Mutations in a minibinder against a Pseudoalteromonas RidA family protein

A loop proline, the second of an adjacent pair, was the landmark of the site on the target, a RidA family protein from Pseudoalteromonas. The site also took in a largely nonpolar helix face and a more polar loop. All structures and binding effects described here were computed, and none was measured.

Target sequence: MSIEAVQAPLYPPCRVVGDLVFVSGQNAEVNGYIQSDNIVDQTKTIFELLAVTLASAGCSFQDVIKVNGFLHTEDDFEQFNQVYREYFGPQHGSYPARSMALGVLTQKHQQNKALIEIELVAQKRA

Starting minibinder, 86 residues: MQEDALVILKFLIRQEKKGGFTEEAAISERVRDLVRADTLGTWKEALELTRELMRRFAASPKDKTLYDAAWGLEQLVLRKIAYLES

The two are predicted to dock like this:
Amino acid sequence: MSIEAVQAPLYPPCRVVGDLVFVSGQNAEVNGYIQSDNIVDQTKTIFELLAVTLASAGCSFQDVIKVNGFLHTEDDFEQFNQVYREYFGPQHGSYPARSMALGVLTQKHQQNKALIEIELVAQKRA
Amino acid sequence: MQEDALVILKFLIRQEKKGGFTEEAAISERVRDLVRADTLGTWKEALELTRELMRRFAASPKDKTLYDAAWGLEQLVLRKIAYLES
């Protein structure tokens, strides 16, 4: 605890290179643990966190050009997509390319397993 | 830049209050007021307070979510100050 308290994090929430924003992989951990055991809640939490990271670079979901997702079980894919549609699609003015890795083994984070991790690439508009 | 800072601050204040970080929530509310005042001087004061938040949240790995939000705010505040000084 004390040693970790004086060290910077291993990586930032994002890196800006020119007009591109590379967002670090985000799971549903908030304040040290994942609050929910279901995919819908975890995905919504991740998008809330990603909105904050995007805002730090002057971006919103409208600026996202690529989504990479890492889903623990393919059984959650349909419900994950239901949440995903609330943020992306032609009707939202943001329709990024997408890659999904299904069946990715994740480790337990504190109390609950991380069911999904998402990383993004966005392009700044000015 | 002001709008994006307010997005981050809304999240930060909510999570600070939920987590019992009363002093830090007061700091974040002051930063929100400074951002809303939107002058070079108030953005510079916002920077100092944002760095105080980062220092406080760096004290425990459990506070990474709050640290990252404050870090993102610092990046934005630095860009705004540079813009105003250009």
């Amino acid at each position: 605890m004390s040693i970790e308290a004086v060290q910077a994090p291993l990586y930032p929430p994002c890196r800006v290179v020119g007009d591109l924003v590379f967002v670090s992989g985000q799971n549903a951990e908030v304040n040290g643990y994942i609050q929910s055991d279901n995919i819908v809640d975890q995905t919504k939490t991740i998008f809330e966190l990603l909105a904050v990271t995007l805002a730090s670079a002057g971006c919103s979901f409208q600026d996202v050009i690529k989504v990479n997702g890492f889903l623990h079980t393919e059984d959650d894919f349909e419900q994950f997509n239901q949440v995903y549609r609330e943020y992306f699609g032609p009707q939202h003015g943001s329709y990024p390319a997408r890659s999904m890795a299904l069946g990715v083994l994740t480790q337990k984070h504190q109390q609950n397993k991380a069911l999904i991790e998402i990383e993004l690439v966005a392009q700044k508009r000015a | 830049m002001q709008e994006d800072a307010l997005v981050i601050l809304k999240f930060l204040i909510r999570q600070e209050k939920k987590g019992g970080f009363t002093e830090e929530a007061a700091i974040s509310e002051r930063v929100r007021d400074l951002v809303r005042a939107d002058t070079l001087g108030t953005w510079k004061e916002a920077l100092e307070l944002t760095r105080e938040l980062m220092r406080r949240f760096a004290a425990s790995p459990k506070d990474k979510t709050l640290y990252d939000a404050a870090w993102g705010l610092e990046q934005l505040v630095l860009r705004k100050i540079a813009y105003l000084e250009s």

At the start, the binder's first helix lay against target Leu49, Val52, Ala55 and Ser56. Its fourth helix met target Pro9, Pro12 and Pro13 and the loop from Glu29 to Asn31. Each candidate was made from and compared with the reference, meaning the best design so far.

Candidate 1. K64R replaced a lysine in the binder's fourth helix that only grazed target Tyr11. Predicted binding was preserved, and the starting design remained the reference. The arginine lay against target Pro9 and Tyr11 and hydrogen-bonded to the Tyr11 backbone. The cost of ordering a long, flexible side chain may have offset these contacts.

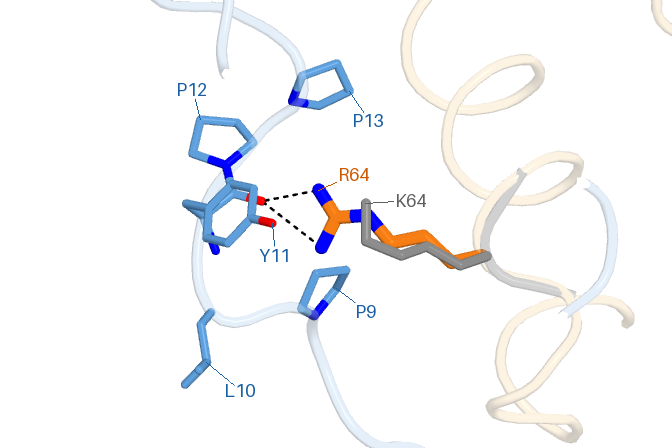
K64R beside target Pro9, Tyr11 and Pro13, with the old side chain gray, the new one orange and target residues blue. Only one of the repeated predictions is pictured each time, with dashes for its possible hydrogen bonds; the description keeps to bonds found in a majority of the models.

Candidate 2. D68N removed the charge from binder Asp68, which rested on target Pro13. The variant was predicted to bind about as strongly as the reference and was not kept. Asparagine held the same contact, and binder Asp4 picked up target Gly58. Shape probably mattered more than charge against the proline ring.

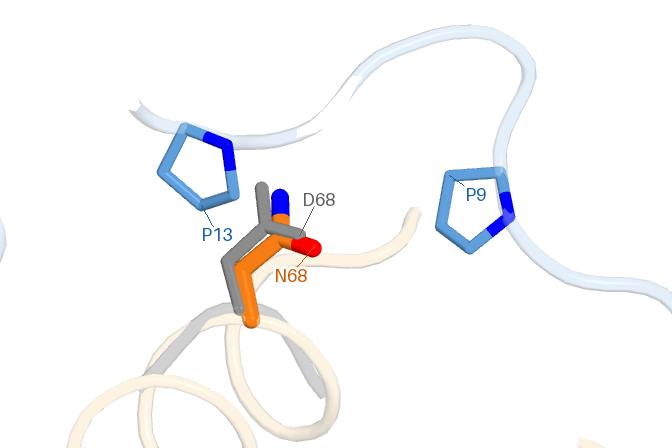
D68N with target Pro9 and Pro13.

Candidate 3. Q15N shortened a first-helix glutamine that brushed target Val30 and Asn31, while S28A changed a second-helix serine with no stable target contact. This binder outbound the reference in the model and replaced it. Binder Asn15 made a backbone hydrogen bond with target Asn31. Elsewhere, binder Lys64 gained target Pro9, and binder Thr65 lost its bond to the Asn31 backbone. The shorter amide may have fitted the loop better, and alanine may have steadied its helix, but neither mutation was tested alone.

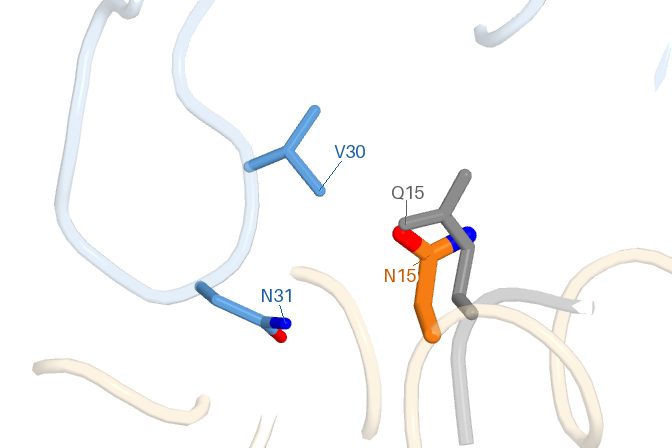
Q15N next to target Val30 and Asn31.

Candidate 4. V7F enlarged a first-helix valine that sat on target Ala55, and L66N replaced a fourth-helix leucine that scarcely reached target Asn31. The predicted outcome against the reference was a gain, and both mutations were carried forward. Binder Phe7 spread across target Ala51, Val52 and Ala55, while binder Asn66 and Asn15 each gained a hydrogen bond to Asn31. A broad ring plausibly suited the small nonpolar side chains, as amides suited the polar loop, though the credit could not be divided.

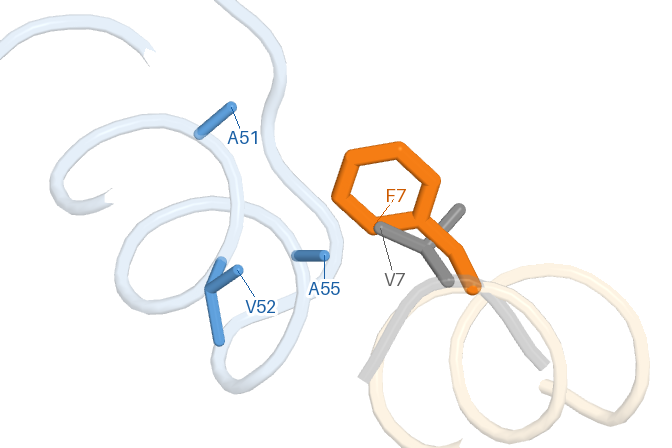
V7F against target Ala51, Val52 and Ala55.

Candidate 5. W71F and R79F both altered the binder's fourth helix, where Trp71 covered target Pro12, Pro13 and Cys14 and Arg79 hydrogen-bonded to the backbone of target Ser56. In the model, the pair appeared to leave the binder worse at binding, and it was dropped. Phe71 retained only Pro13, and Phe79 made no lasting contact. Prolines stack well on aromatic rings, so the smaller ring was a likely cause, although the mutation at 79 may have contributed.

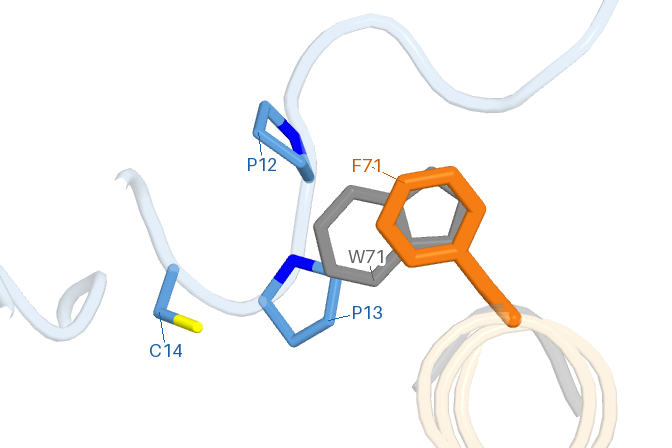
W71F with target Pro12, Pro13 and Cys14.

Candidate 6. N15R and R79S replaced binder Asn15, hydrogen-bonded to target Asn31, and binder Arg79, bonded to the backbone of target Ser56. Predicted binding was greatly diminished, and the reference stood. Arg15 lay on target Val30 and formed a salt bridge with target Glu48 but gave up the bonds to Asn31, while Ser79 had no steady partner. The new charge pair apparently could not make up for the lost hydrogen bonds.

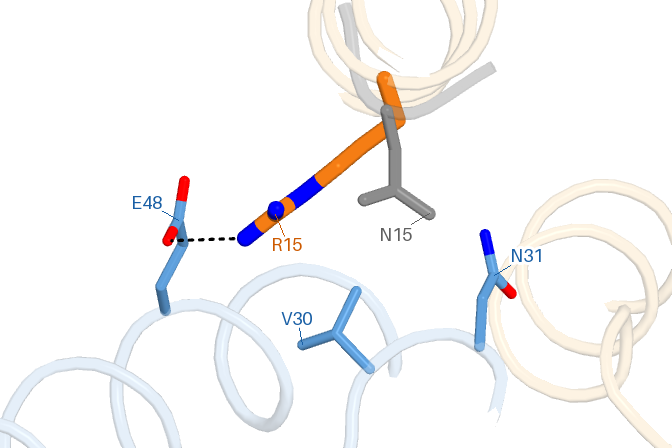
N15R among target Val30, Asn31 and Glu48.

Candidate 7. D63G removed the side chain of binder Asp63, which began the fourth helix and had no persistent target contact. The variant was predicted to bind more strongly than the reference and took its place. Gly63 also stayed clear of the target, but binder Thr65 regained its bond to the backbone of target Asn31. Binder Lys62 lost its backbone bond to target Gly32, and binder Lys64 left target Pro9 and Tyr11. These contacts did not readily explain the gain; glycine may have eased the backbone geometry where loop became helix.

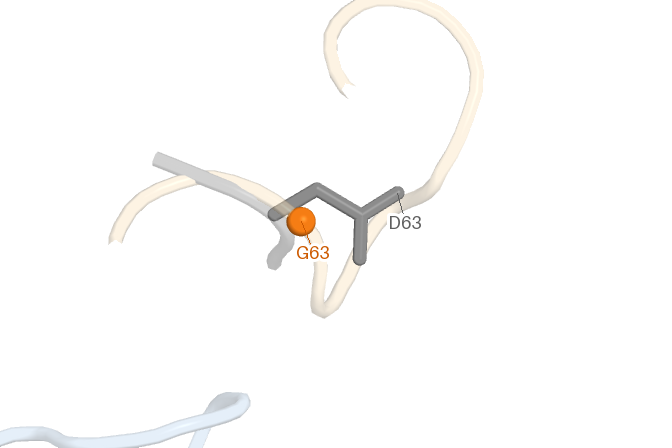
D63G, with no target residue near enough to be drawn.

Candidate 8. G19M added a side chain at binder Gly19, a first-helix residue just within reach of target Asn31, and R79F removed the arginine bonded to target Ser56. This binder underperformed the reference in the prediction and was set aside. Met19 pressed on Asn31, and Phe79 found no stable partner. Binder Asn15 lost its backbone bond to Asn31, binder Asn66 lost its bond to the same residue, and binder Thr65 released target Glu29. Methionine may have crowded the loop, though its effect was not isolated.

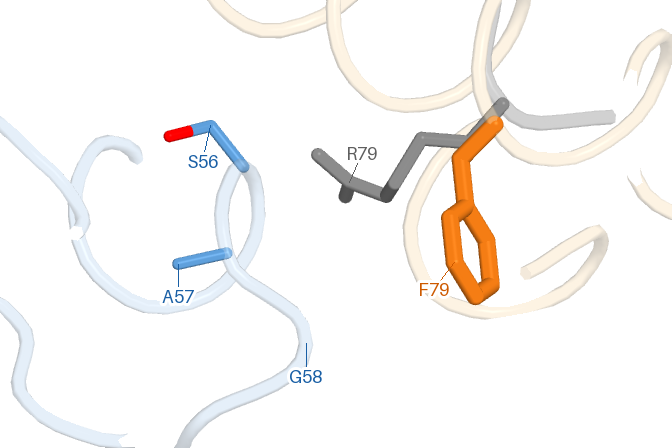
R79F near target Ser56, Ala57 and Gly58.

Candidate 9. N15D put a charge on binder Asn15, a hydrogen-bond partner of target Asn31, and A58L enlarged a third-helix alanine that grazed target Val6. The computed outcome was a loss in binding, so the reference was unchanged. Asp15 kept the bonds to Asn31, and Leu58 settled on target Val6 and Pro9. However, binder Thr65 lost its bond to Asn31, and binder Leu76 came off target Ser56. Either partly burying a carboxylate or making room for leucine could have been costly.

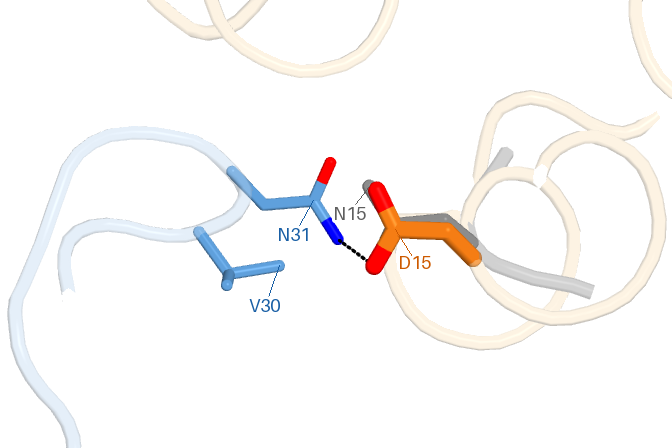
N15D beside target Val30 and Asn31.

Candidate 10. D4N neutralized binder Asp4, which leaned on target Ala55 from the first helix, and R79A trimmed the arginine bonded to target Ser56. In the model, the binder appeared no better or worse at binding, and neither mutation was kept. Asn4 stayed on Ala55, while Ala79 had no steady contact. Unless opposing effects cancelled, both the charge at 4 and the bond from 79 were dispensable, which pointed to N15R as the main liability in candidate 6.

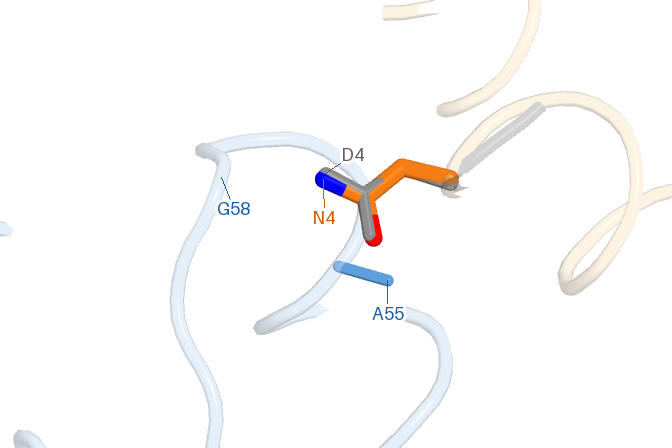
D4N with target Ala55 and Gly58.

Candidate 11. F7E replaced the binder ring covering target Ala51, Val52 and Ala55. T65W replaced the threonine that touched target Val30 and bonded to the backbones of target Glu29 and Asn31. Predicted binding fell sharply, and the pair was discarded. Glu7 only skimmed Ala51, and Trp65 traded the loop for target Leu49. Binder Asn15 also lost a bond to Asn31, and binder Trp71 lost target Cys14. A carboxylate probably suited the nonpolar patch poorly, and a bulky indole seemed unable to stand in for threonine's hydroxyl.

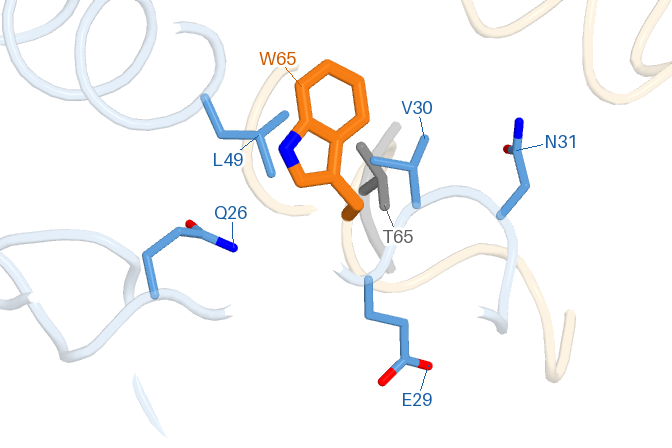
T65W among target Glu29, Val30, Asn31 and Leu49.

Candidate 12. L76V shortened a fourth-helix leucine resting on target Ser56, and R79A again removed the arginine bonded to that residue's backbone. The variant was expected to bind about as strongly as the reference, which was retained. Val76 still reached Ser56, whereas Ala79 did not. A smaller aliphatic side chain seemed sufficient at 76, and the arginine again looked optional.

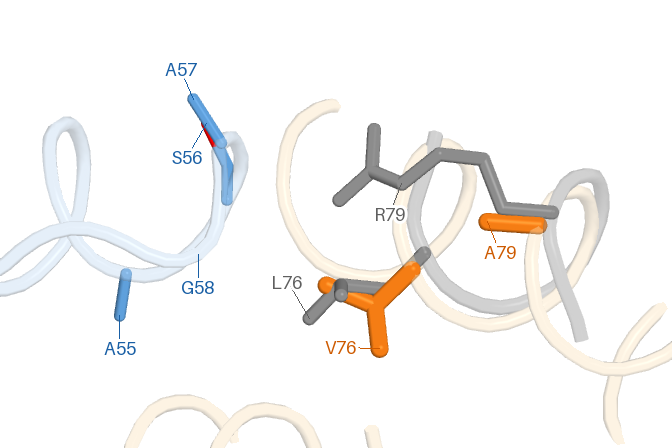
L76V and R79A alongside target Ala55 through Gly58.

Candidate 13. A59L enlarged a third-helix alanine in marginal contact with target Val6, and W71V removed the indole lying over target Pro12, Pro13 and Cys14. This binder fell far short of the reference in predicted binding and was dropped. Leu59 made no consistent contact, and Val71 touched only Pro13. Together with candidate 5, this suggested that the proline pair needed a broad aromatic face, although both candidates carried a second mutation.

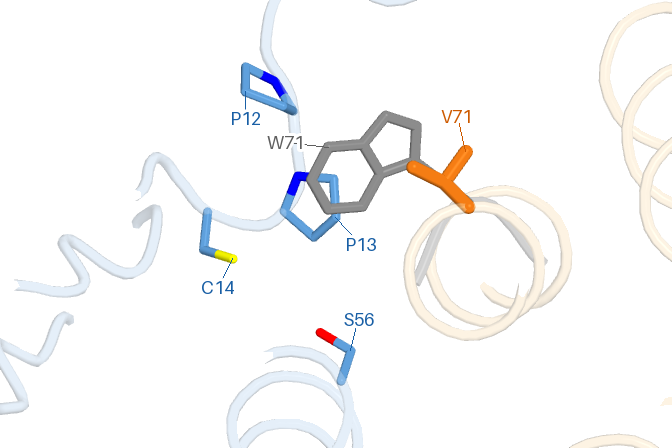
W71V with target Pro12, Pro13, Cys14 and Ser56.

Candidate 14. A58E and A69L replaced binder Ala58, which lightly touched target Val6, and binder Ala69, which lightly touched target Val52 from the fourth helix. Relative to the reference, the modelled outcome was a loss, and neither was adopted. Both new side chains packed against those partners. Yet binder Phe11 lost target Leu49, and binder Asn15 and Thr65 each lost a bond to target Asn31. The added bulk may have pushed neighboring contacts apart.

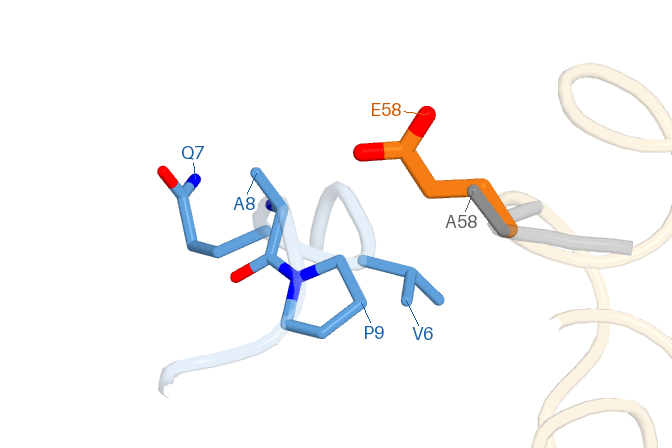
A58E beside target Val6 through Pro9.

Candidate 15. A58V alone changed binder Ala58, at the fringe of target Val6. In the model, it appeared to leave binding much as it was, and the reference held. Valine made only glancing contact with target Val6, Gln7, Ala8 and Pro9, while binder Leu76 slipped off target Ser56. This edge position seemed to tolerate modest bulk without rewarding it.

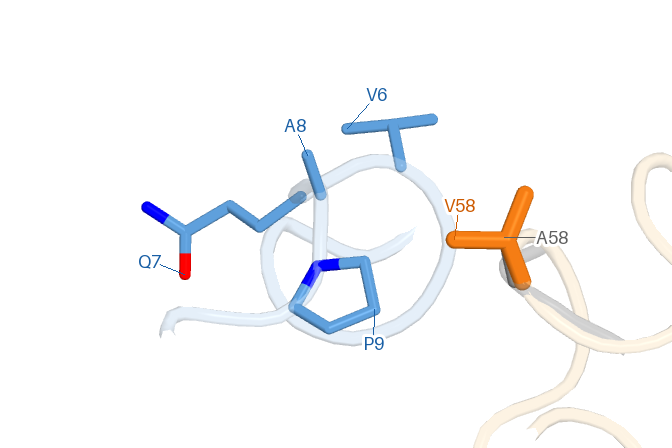
A58V near target Val6, Gln7, Ala8 and Pro9.

Candidate 16. G72I placed a branched side chain at binder Gly72, a fourth-helix residue that hardly touched target Ser56. The binder was predicted to underperform the reference by a wide margin and was not kept. Ile72 contacted target Pro13, Val52 and Ser56, but neighboring binder Trp71 lost target Cys14. Glycine had probably allowed a close approach, with isoleucine acting as a wedge despite its added contacts.

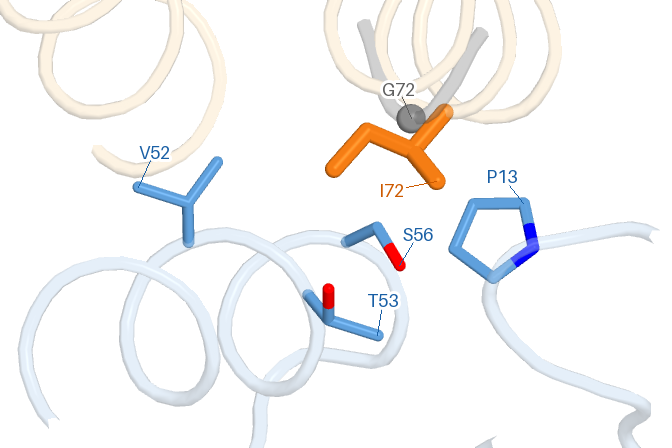
G72I among target Pro13, Val52, Thr53 and Ser56.

The best design overall was candidate 7, which carried V7F, Q15N, S28A, D63G and L66N. Its predicted binding was far better than that of the start, and its interface was modelled with confidence.

Final sequence: MQEDALFILKFLIRNEKKGGFTEEAAIAERVRDLVRADTLGTWKEALELTRELMRRFAASPKGKTNYDAAWGLEQLVLRKIAYLES

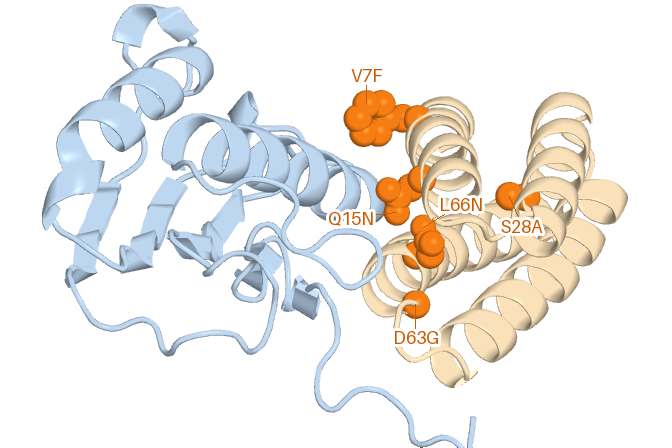
The final complex, with the target pale blue, the binder pale orange and side chains that differ from the start as orange spheres.

On the target's helix, the predictions favored nonpolar cover, with binder Phe7, Ile8 and Phe11 spanning target Leu49 to Ser56. Over target Pro12, Pro13 and Cys14, they favored the large ring of binder Trp71, with glycine next to it at 72. At the loop around target Asn31, they favored short, neutral hydrogen-bonding residues, namely binder Asn15, Thr65 and Asn66, with glycine nearby at 63. Of these preferences, only the two glycines were established by single mutations.

Binder positions 4, 64, 68 and 76 accepted conservative changes, and 79 accepted alanine. The predictions weighed against bulk at 72 and, less certainly, against charge at 7 or 15, a smaller residue at 71, and larger ones at 19, 65 or 69. Added packing was generally disfavored when it came at the expense of the hydrogen bonds to target Asn31 or the tryptophan's full reach.